# Fitting a minibinder to cytidine deaminase

The starting design, a 63-residue minibinder, meets a cytidine deaminase from Ditrysia with two helices and the loop between them.

Target: MDNFKIVDFNSLSEHVQNLIKTAAEVRKRSYCPYSNFAVGCAIFTEEEGKVYTGCNIENSTLSPTLCAERTAIGKAVSEGHLKFKTVAVVAHQQDFTAPCGVCRQTLSEFRGSDGDIEVFLSRPTFDDVLCTTLSNLLPLSYISYKKDNIL

Starting binder: GDDPDSDEYRRRAISALKALFIRRGIFSYPVLKALERAQNGELSDDEFDEVVRQALRLIRASQ

Folding the sequences together gives this model.
Amino acid sequence: MDNFKIVDFNSLSEHVQNLIKTAAEVRKRSYCPYSNFAVGCAIFTEEEGKVYTGCNIENSTLSPTLCAERTAIGKAVSEGHLKFKTVAVVAHQQDFTAPCGVCRQTLSEFRGSDGDIEVFLSRPTFDDVLCTTLSNLLPLSYISYKKDNIL
Amino acid sequence: GDDPDSDEYRRRAISALKALFIRRGIFSYPVLKALERAQNGELSDDEFDEVVRQALRLIRASQ
Repeated sequence: MDNFKIVDFNSLSEHVQNLIKTAAEVRKRSYCPYSNFAVGCAIFTEEEGKVYTGCNIENSTLSPTLCAERTAIGKAVSEGHLKFKTVAVVAHQQDFTAPCGVCRQTLSEFRGSDGDIEVFLSRPTFDDVLCTTLSNLLPLSYISYKKDNIL
Repeated sequence: GDDPDSDEYRRRAISALKALFIRRGIFSYPVLKALERAQNGELSDDEFDEVVRQALRLIRASQ
């Protein structure tokens, strides 16, 4: 994949389409009275193929706000899943809505066995979808040392 | 078709712009879509030049 591709929603595998639809549904439960910008996230885990969802949870002082992605990560990890294969993010605006830097870094801790995570950015209208990977979103220059990363 | 060396140069330039946009957090739908169309050879030479010029303006403005 050359950094990203933009594809029609209907060209995606049924599995990915369902993950995006799941993120779109949880988006409807967002608590976003301050921004009125609702975001949904769905994470497909490597083990057992579980799906965990989250929506943004805003705070009046902004700093304690939980993004949809970290909400979903919190649920997945709390249920014992530490390896993610695929993440879908859904928000309703003209531009694609990508995870913020904090969410990208948080996701990077839970990369799947292949060392990456597939990322799909969609609108709830299910028209064009931006397809990328966490590695493309988070520069390789930030790599923490781990024994298993030695060739 | 077009000159293979020119096509390769254009593909590499678009790839670099796409990487810059992602790293800078610039997810403008019209421009990202235009970069994708440019990479797929779907733009005229004039359209390609305009997309590159607009992309560079956004990159400079993001600093």

In helix 1, binder Lys18 and Ile22 lie against target Phe4. The loop's Phe27 pairs its backbone with target Phe96. In helix 2, Tyr29 and Lys33 engage target Asp128, while Leu32 and Glu36 rest on target Phe4 and Ile6, respectively.

All structures and outcomes here are computed, and none is confirmed by experiment. Each variant is compared with the baseline, the best design so far.

## 1. Position 22, helix 1

How does p.Ile22Met rate as a change to binding?

Prediction: harmful, most likely. Ile22 nestles against target Asn3, Phe4 and Leu137, whereas the methionine variant finds no reliable placement. This patch may prefer isoleucine's particular branched shape.

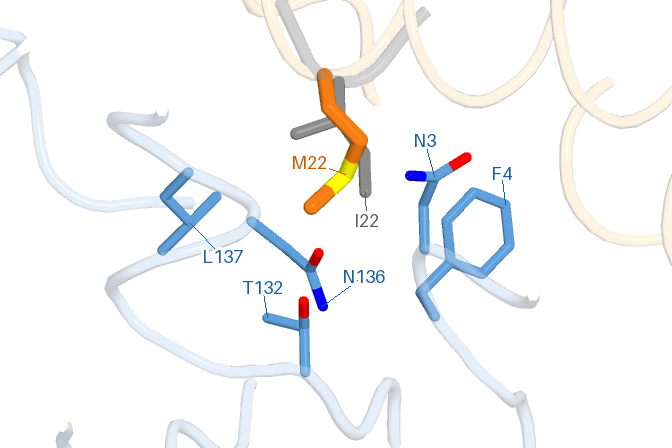
The p.Ile22Met change near target Asn3, Phe4 and Leu137, with the old side chain gray, the new one orange and target residues blue. Each close-up shows one of several predicted models, with close polar atoms joined by dashes; the text follows the consensus of the predictions, so the two can differ.

## 2. Positions 18 and 23, helix 1

How would p.Lys18Tyr + p.Arg23Glu alter engagement with the target?

Prediction: engagement weakens. Lys18 hydrogen-bonds to the target backbone at Asp2 and Phe4, and Arg23 leans on target Pro139. With both positive charges gone, the binder's position is uncertain, and either change could be responsible.

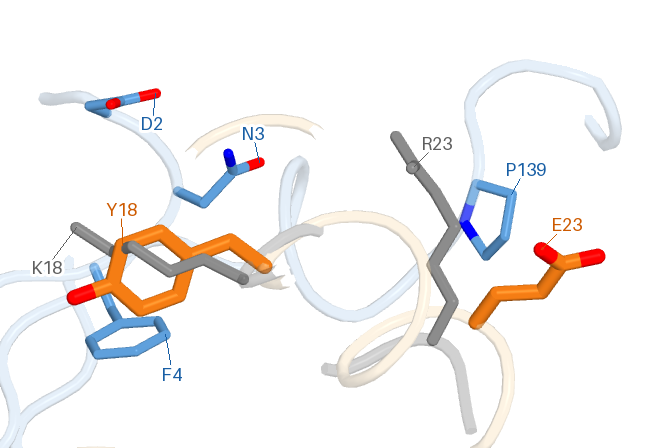
The p.Lys18Tyr + p.Arg23Glu variant, overlaid on the baseline pose, near target Asp2, Phe4 and Pro139.

## 3. Positions 27 and 33, loop and helix 2

With p.Phe27Ile + p.Lys33Pro, is the complex more or less stable?

Prediction: less stable, with no dependable arrangement. Phe27 sits among target Phe96, Ala98, Leu121 and Leu130, and Lys33 forms a salt bridge with target Asp128. Isoleucine offers less surface, while proline removes the charge and may distort the helix. Either could matter.

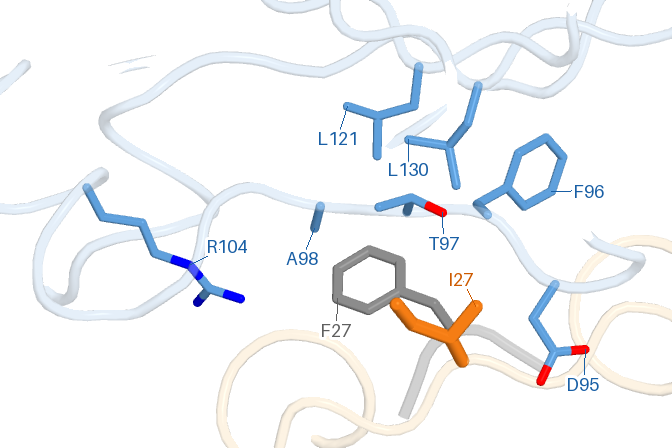
The p.Phe27Ile change, overlaid on the baseline pose, near target Phe96, Ala98 and Leu130.

## 4. Positions 15 and 36, both helices

What is the verdict on p.Ser15Leu + p.Glu36Asp?

Prediction: probably harmful, with the docking unresolved. Ser15 hydrogen-bonds to target Asp2, and Glu36 to the backbone of target Ile6. Leucine lacks the hydroxyl and aspartate has less reach, but their effects cannot be separated.

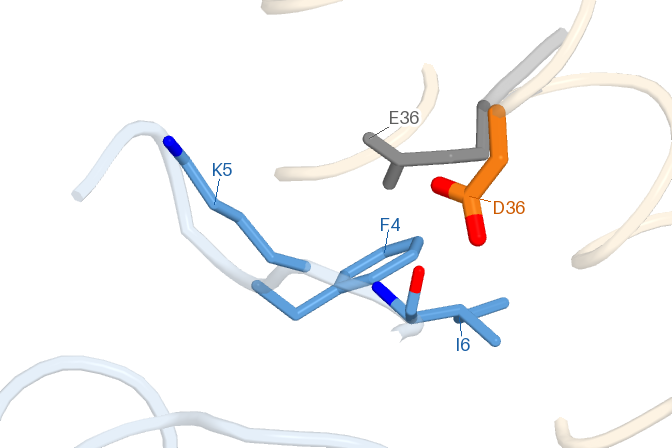
The p.Glu36Asp change, overlaid on the baseline pose, near target Lys5 and Ile6.

## 5. Position 36, helix 2

What does p.Glu36Gln do to engagement?

Prediction: it strengthens engagement and joins the baseline. Glutamine keeps the packing and backbone hydrogen bond with target Ile6, though it loses touch with target Lys5. A neutral amide of the same length may suit this backbone better than a charge does.

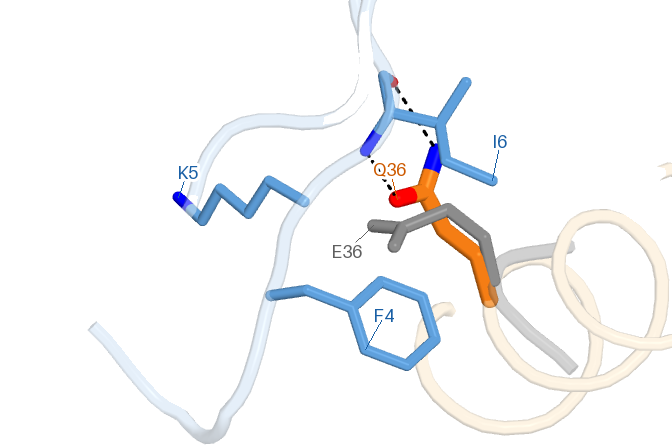
The p.Glu36Gln change beside target Lys5 and Ile6.

## 6. Position 36, helix 2

Would p.Gln36Arg make the complex more or less stable?

Prediction: much less stable. Gln36 fits against target Ile6, but the arginine variant has no trustworthy fit. Arginine may be too long, and its charge unwelcome near target Lys5.

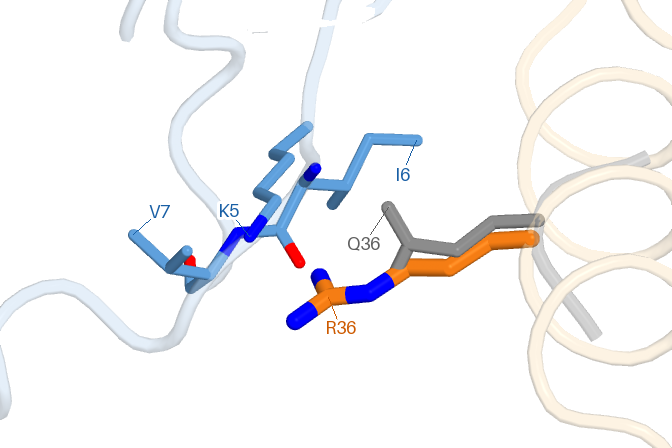
The p.Gln36Arg change, overlaid on the baseline pose, near target Lys5, Ile6 and Val7.

## 7. Position 18, helix 1

How should we rate p.Lys18Ile?

Prediction: very harmful, most likely, leaving the binder without a clear placement. Lysine lies along target Asn3 and Phe4 and hydrogen-bonds to the backbone of target Asp2 and Phe4. Isoleucine, like the earlier tyrosine, lacks the flexible, amine-tipped chain this site seems to prefer.

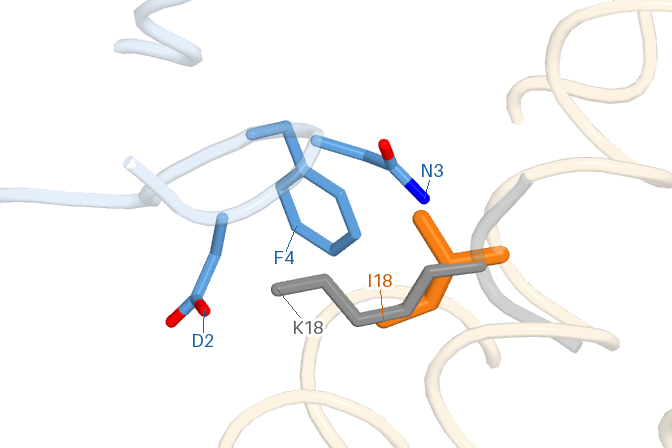
The p.Lys18Ile change beside target Asp2, Asn3 and Phe4.

## 8. Position 28, loop

How does p.Ser28Pro affect engagement?

Prediction: engagement strengthens, and the change is carried forward. Both residues only graze target Asp95. Next door, however, Phe27 trades target Leu121 for Phe4, while Ser15 and Lys18 lose hydrogen bonds to target Asp2. Proline may help indirectly, by stiffening the loop.

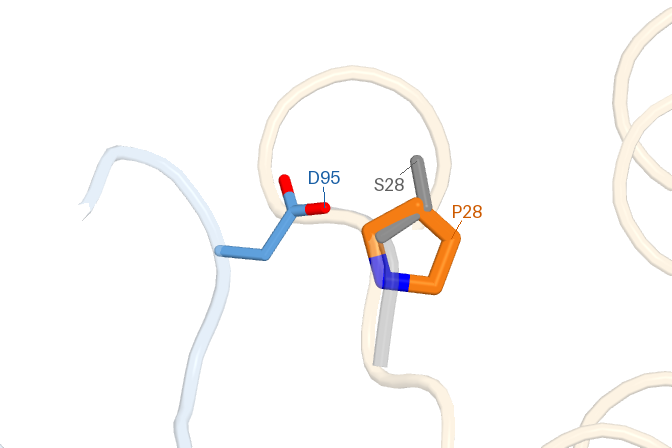
The p.Ser28Pro change near target Asp95.

## 9. Position 32, helix 2

Is the complex more or less stable with p.Leu32Met?

Prediction: far less stable. Methionine keeps leucine's contacts with target Phe4, Ile6 and Phe96 and even adds Leu130. The contacts do not explain the loss, a reminder that touching more need not mean fitting better.

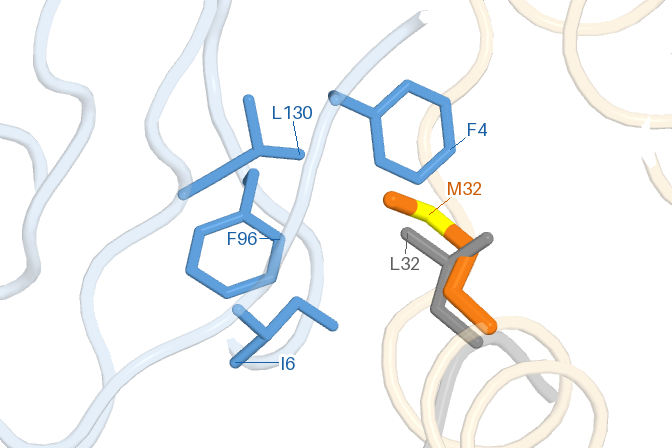
The p.Leu32Met change among target Phe4, Ile6, Phe96 and Leu130.

## 10. Positions 33 and 36, helix 2

Does p.Lys33Tyr + p.Gln36Ile help or harm binding?

Prediction: it most likely does great harm, and no convincing complex emerges. Tyrosine cannot reproduce Lys33's salt bridge to target Asp128, nor isoleucine Gln36's hydrogen bond to target Ile6. Either loss may contribute.

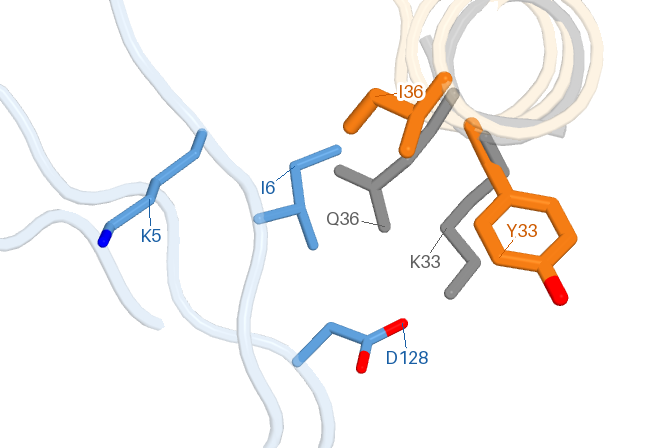
The p.Lys33Tyr + p.Gln36Ile variant, overlaid on the baseline pose, near target Ile6 and Asp128.

## 11. Positions 27 and 33, loop and helix 2

What happens to engagement with p.Phe27Tyr + p.Lys33Arg?

Prediction: it weakens sharply, and the binder's orientation is in doubt. Tyrosine adds a hydroxyl where Phe27 meets hydrophobic target residues, and arginine enlarges the partner of target Asp128. Both changes look conservative, and neither can be singled out.

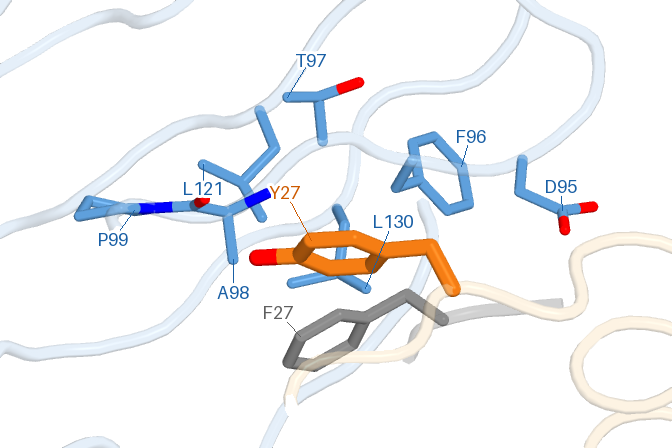
The p.Phe27Tyr change, overlaid on the baseline pose, near target Phe96, Ala98 and Leu130.

## 12. Positions 22 and 28, helix 1 and loop

Where does p.Ile22Val + p.Pro28Ser leave the complex's stability?

Prediction: much lower. The smaller valine keeps target Phe4, Leu137 and a backbone hydrogen bond to Arg104, but swaps Asn3 for Asn136. Ser28 still only brushes target Asp95, while Phe27 returns from target Phe4 to Leu121. Since this variant also undoes a favorable proline, valine's share is unclear.

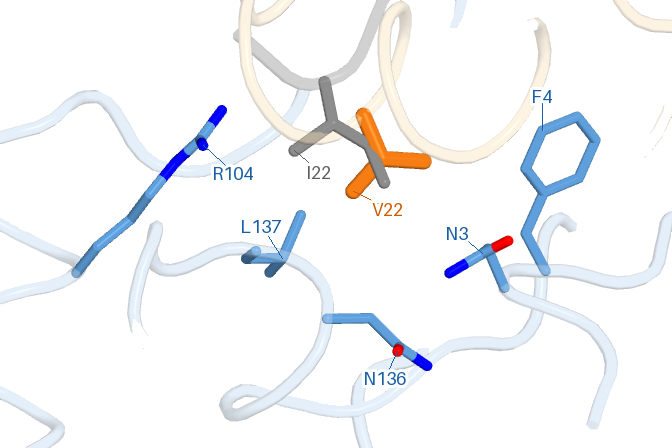
The p.Ile22Val change near target Asn3, Phe4, Asn136 and Leu137.

## 13. Position 15, helix 1

How does p.Ser15Asp rate for binding?

Prediction: neutral, most likely, so the baseline keeps serine. Ser15 now hardly reaches target Met1 and Asn3. Aspartate rests on target Met1 and hydrogen-bonds to its backbone, but contacts with a potentially mobile chain end may be worth little.

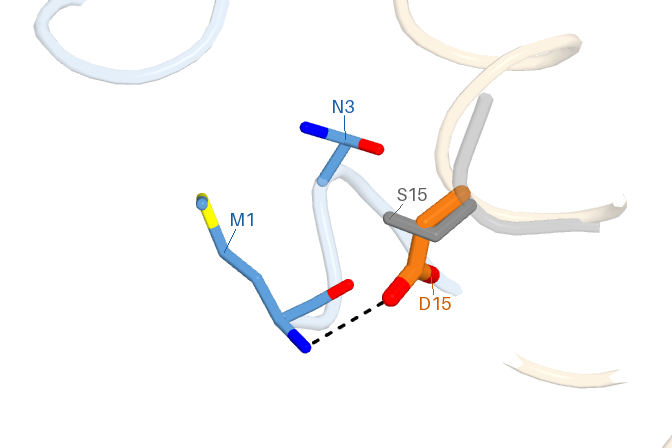
The p.Ser15Asp change beside target Met1 and Asn3.

## 14. Positions 23 and 25, helix 1 and loop

How would p.Arg23Gln + p.Gly25Ser shift engagement?

Prediction: engagement strengthens, and both changes enter the baseline. Neither Arg23 nor Gln23 holds a consistent target contact here. Gly25 only skims target Arg104, whereas Ser25 hydrogen-bonds to it. That bond is a plausible contributor, but removing the positive charge at 23 could also help.

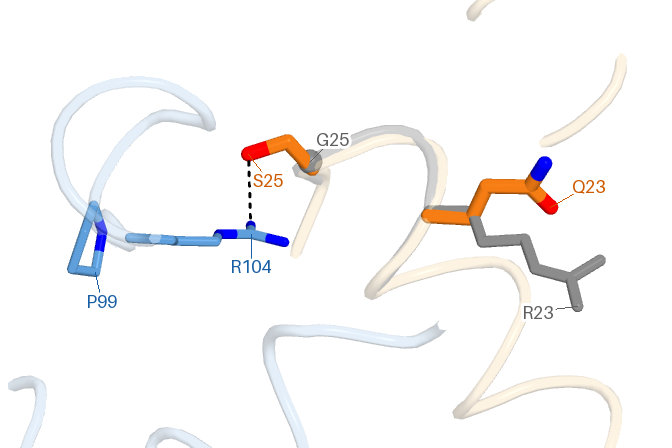
The p.Arg23Gln + p.Gly25Ser variant near target Pro99 and Arg104.

## 15. Position 27, loop

Does p.Phe27Leu leave the complex more or less stable?

Prediction: less stable. Leucine keeps the backbone pairing with target Phe96 and the packing on Phe96, Ala98 and Leu130. It misses target Phe4, however, and binder Leu32 loses target Ile6. Phenylalanine's broad, nonpolar ring probably fills this site better.

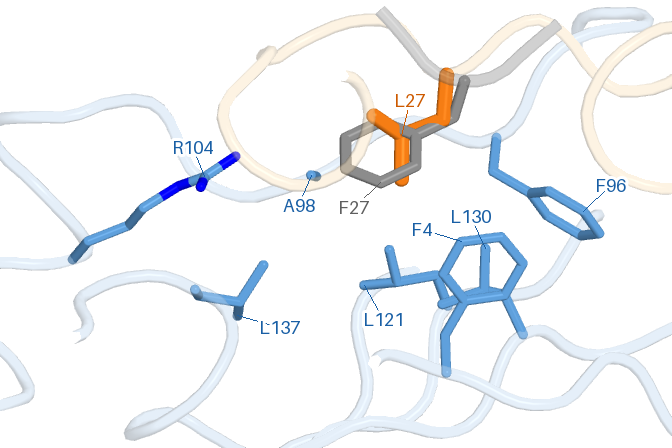
The p.Phe27Leu change among target Phe4, Phe96, Ala98 and Leu130.

## 16. Position 22, helix 1

What is the likely effect of p.Ile22Leu on binding?

Prediction: harmful. Leucine keeps target Asn3 and Phe4 and gains Asn136, but loses Leu137 and the backbone bond to Arg104. Binder Lys18 and Lys33 also slip off target Asn3 and Ile6, respectively. As with methionine, shape seems to matter beyond hydrophobicity.

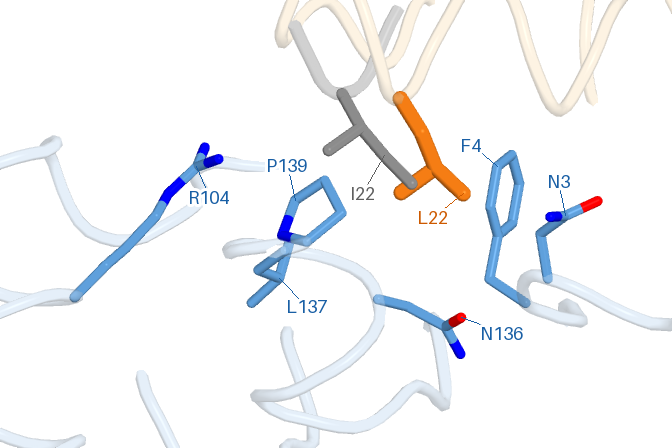
The p.Ile22Leu change near target Phe4, Arg104, Asn136 and Leu137.

## What this target wants

The best design is variant 14, carrying p.Arg23Gln + p.Gly25Ser + p.Ser28Pro + p.Glu36Gln. It is predicted to bind far better than the start, with a confidently modelled interface.

Final binder: GDDPDSDEYRRRAISALKALFIQRSIFPYPVLKALQRAQNGELSDDEFDEVVRQALRLIRASQ

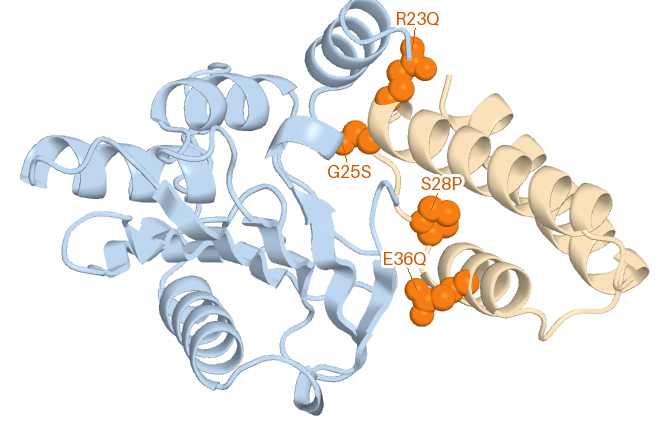
The final complex, with the target pale blue, the binder pale orange and side chains that differ from the start as orange spheres.

The predictions favor a precisely shaped hydrophobic core around target Phe4 and Phe96, built from binder Ile22, Phe27 and Leu32, with proline at 28 in the loop.

Around it, they favor Lys18's long, charged chain at target Asp2 and Phe4, and Gln36's neutral amide at the backbone of target Ile6. The best design also places Ser25 at target Arg104, and Tyr29 and Lys33 at target Asp128, although no variant isolates their contributions.

They disfavor methionine at 22 or 32, leucine at 22 or 27, isoleucine at 18 and arginine at 36. Against this target, a similar side chain or an extra contact is no guarantee of better predicted binding.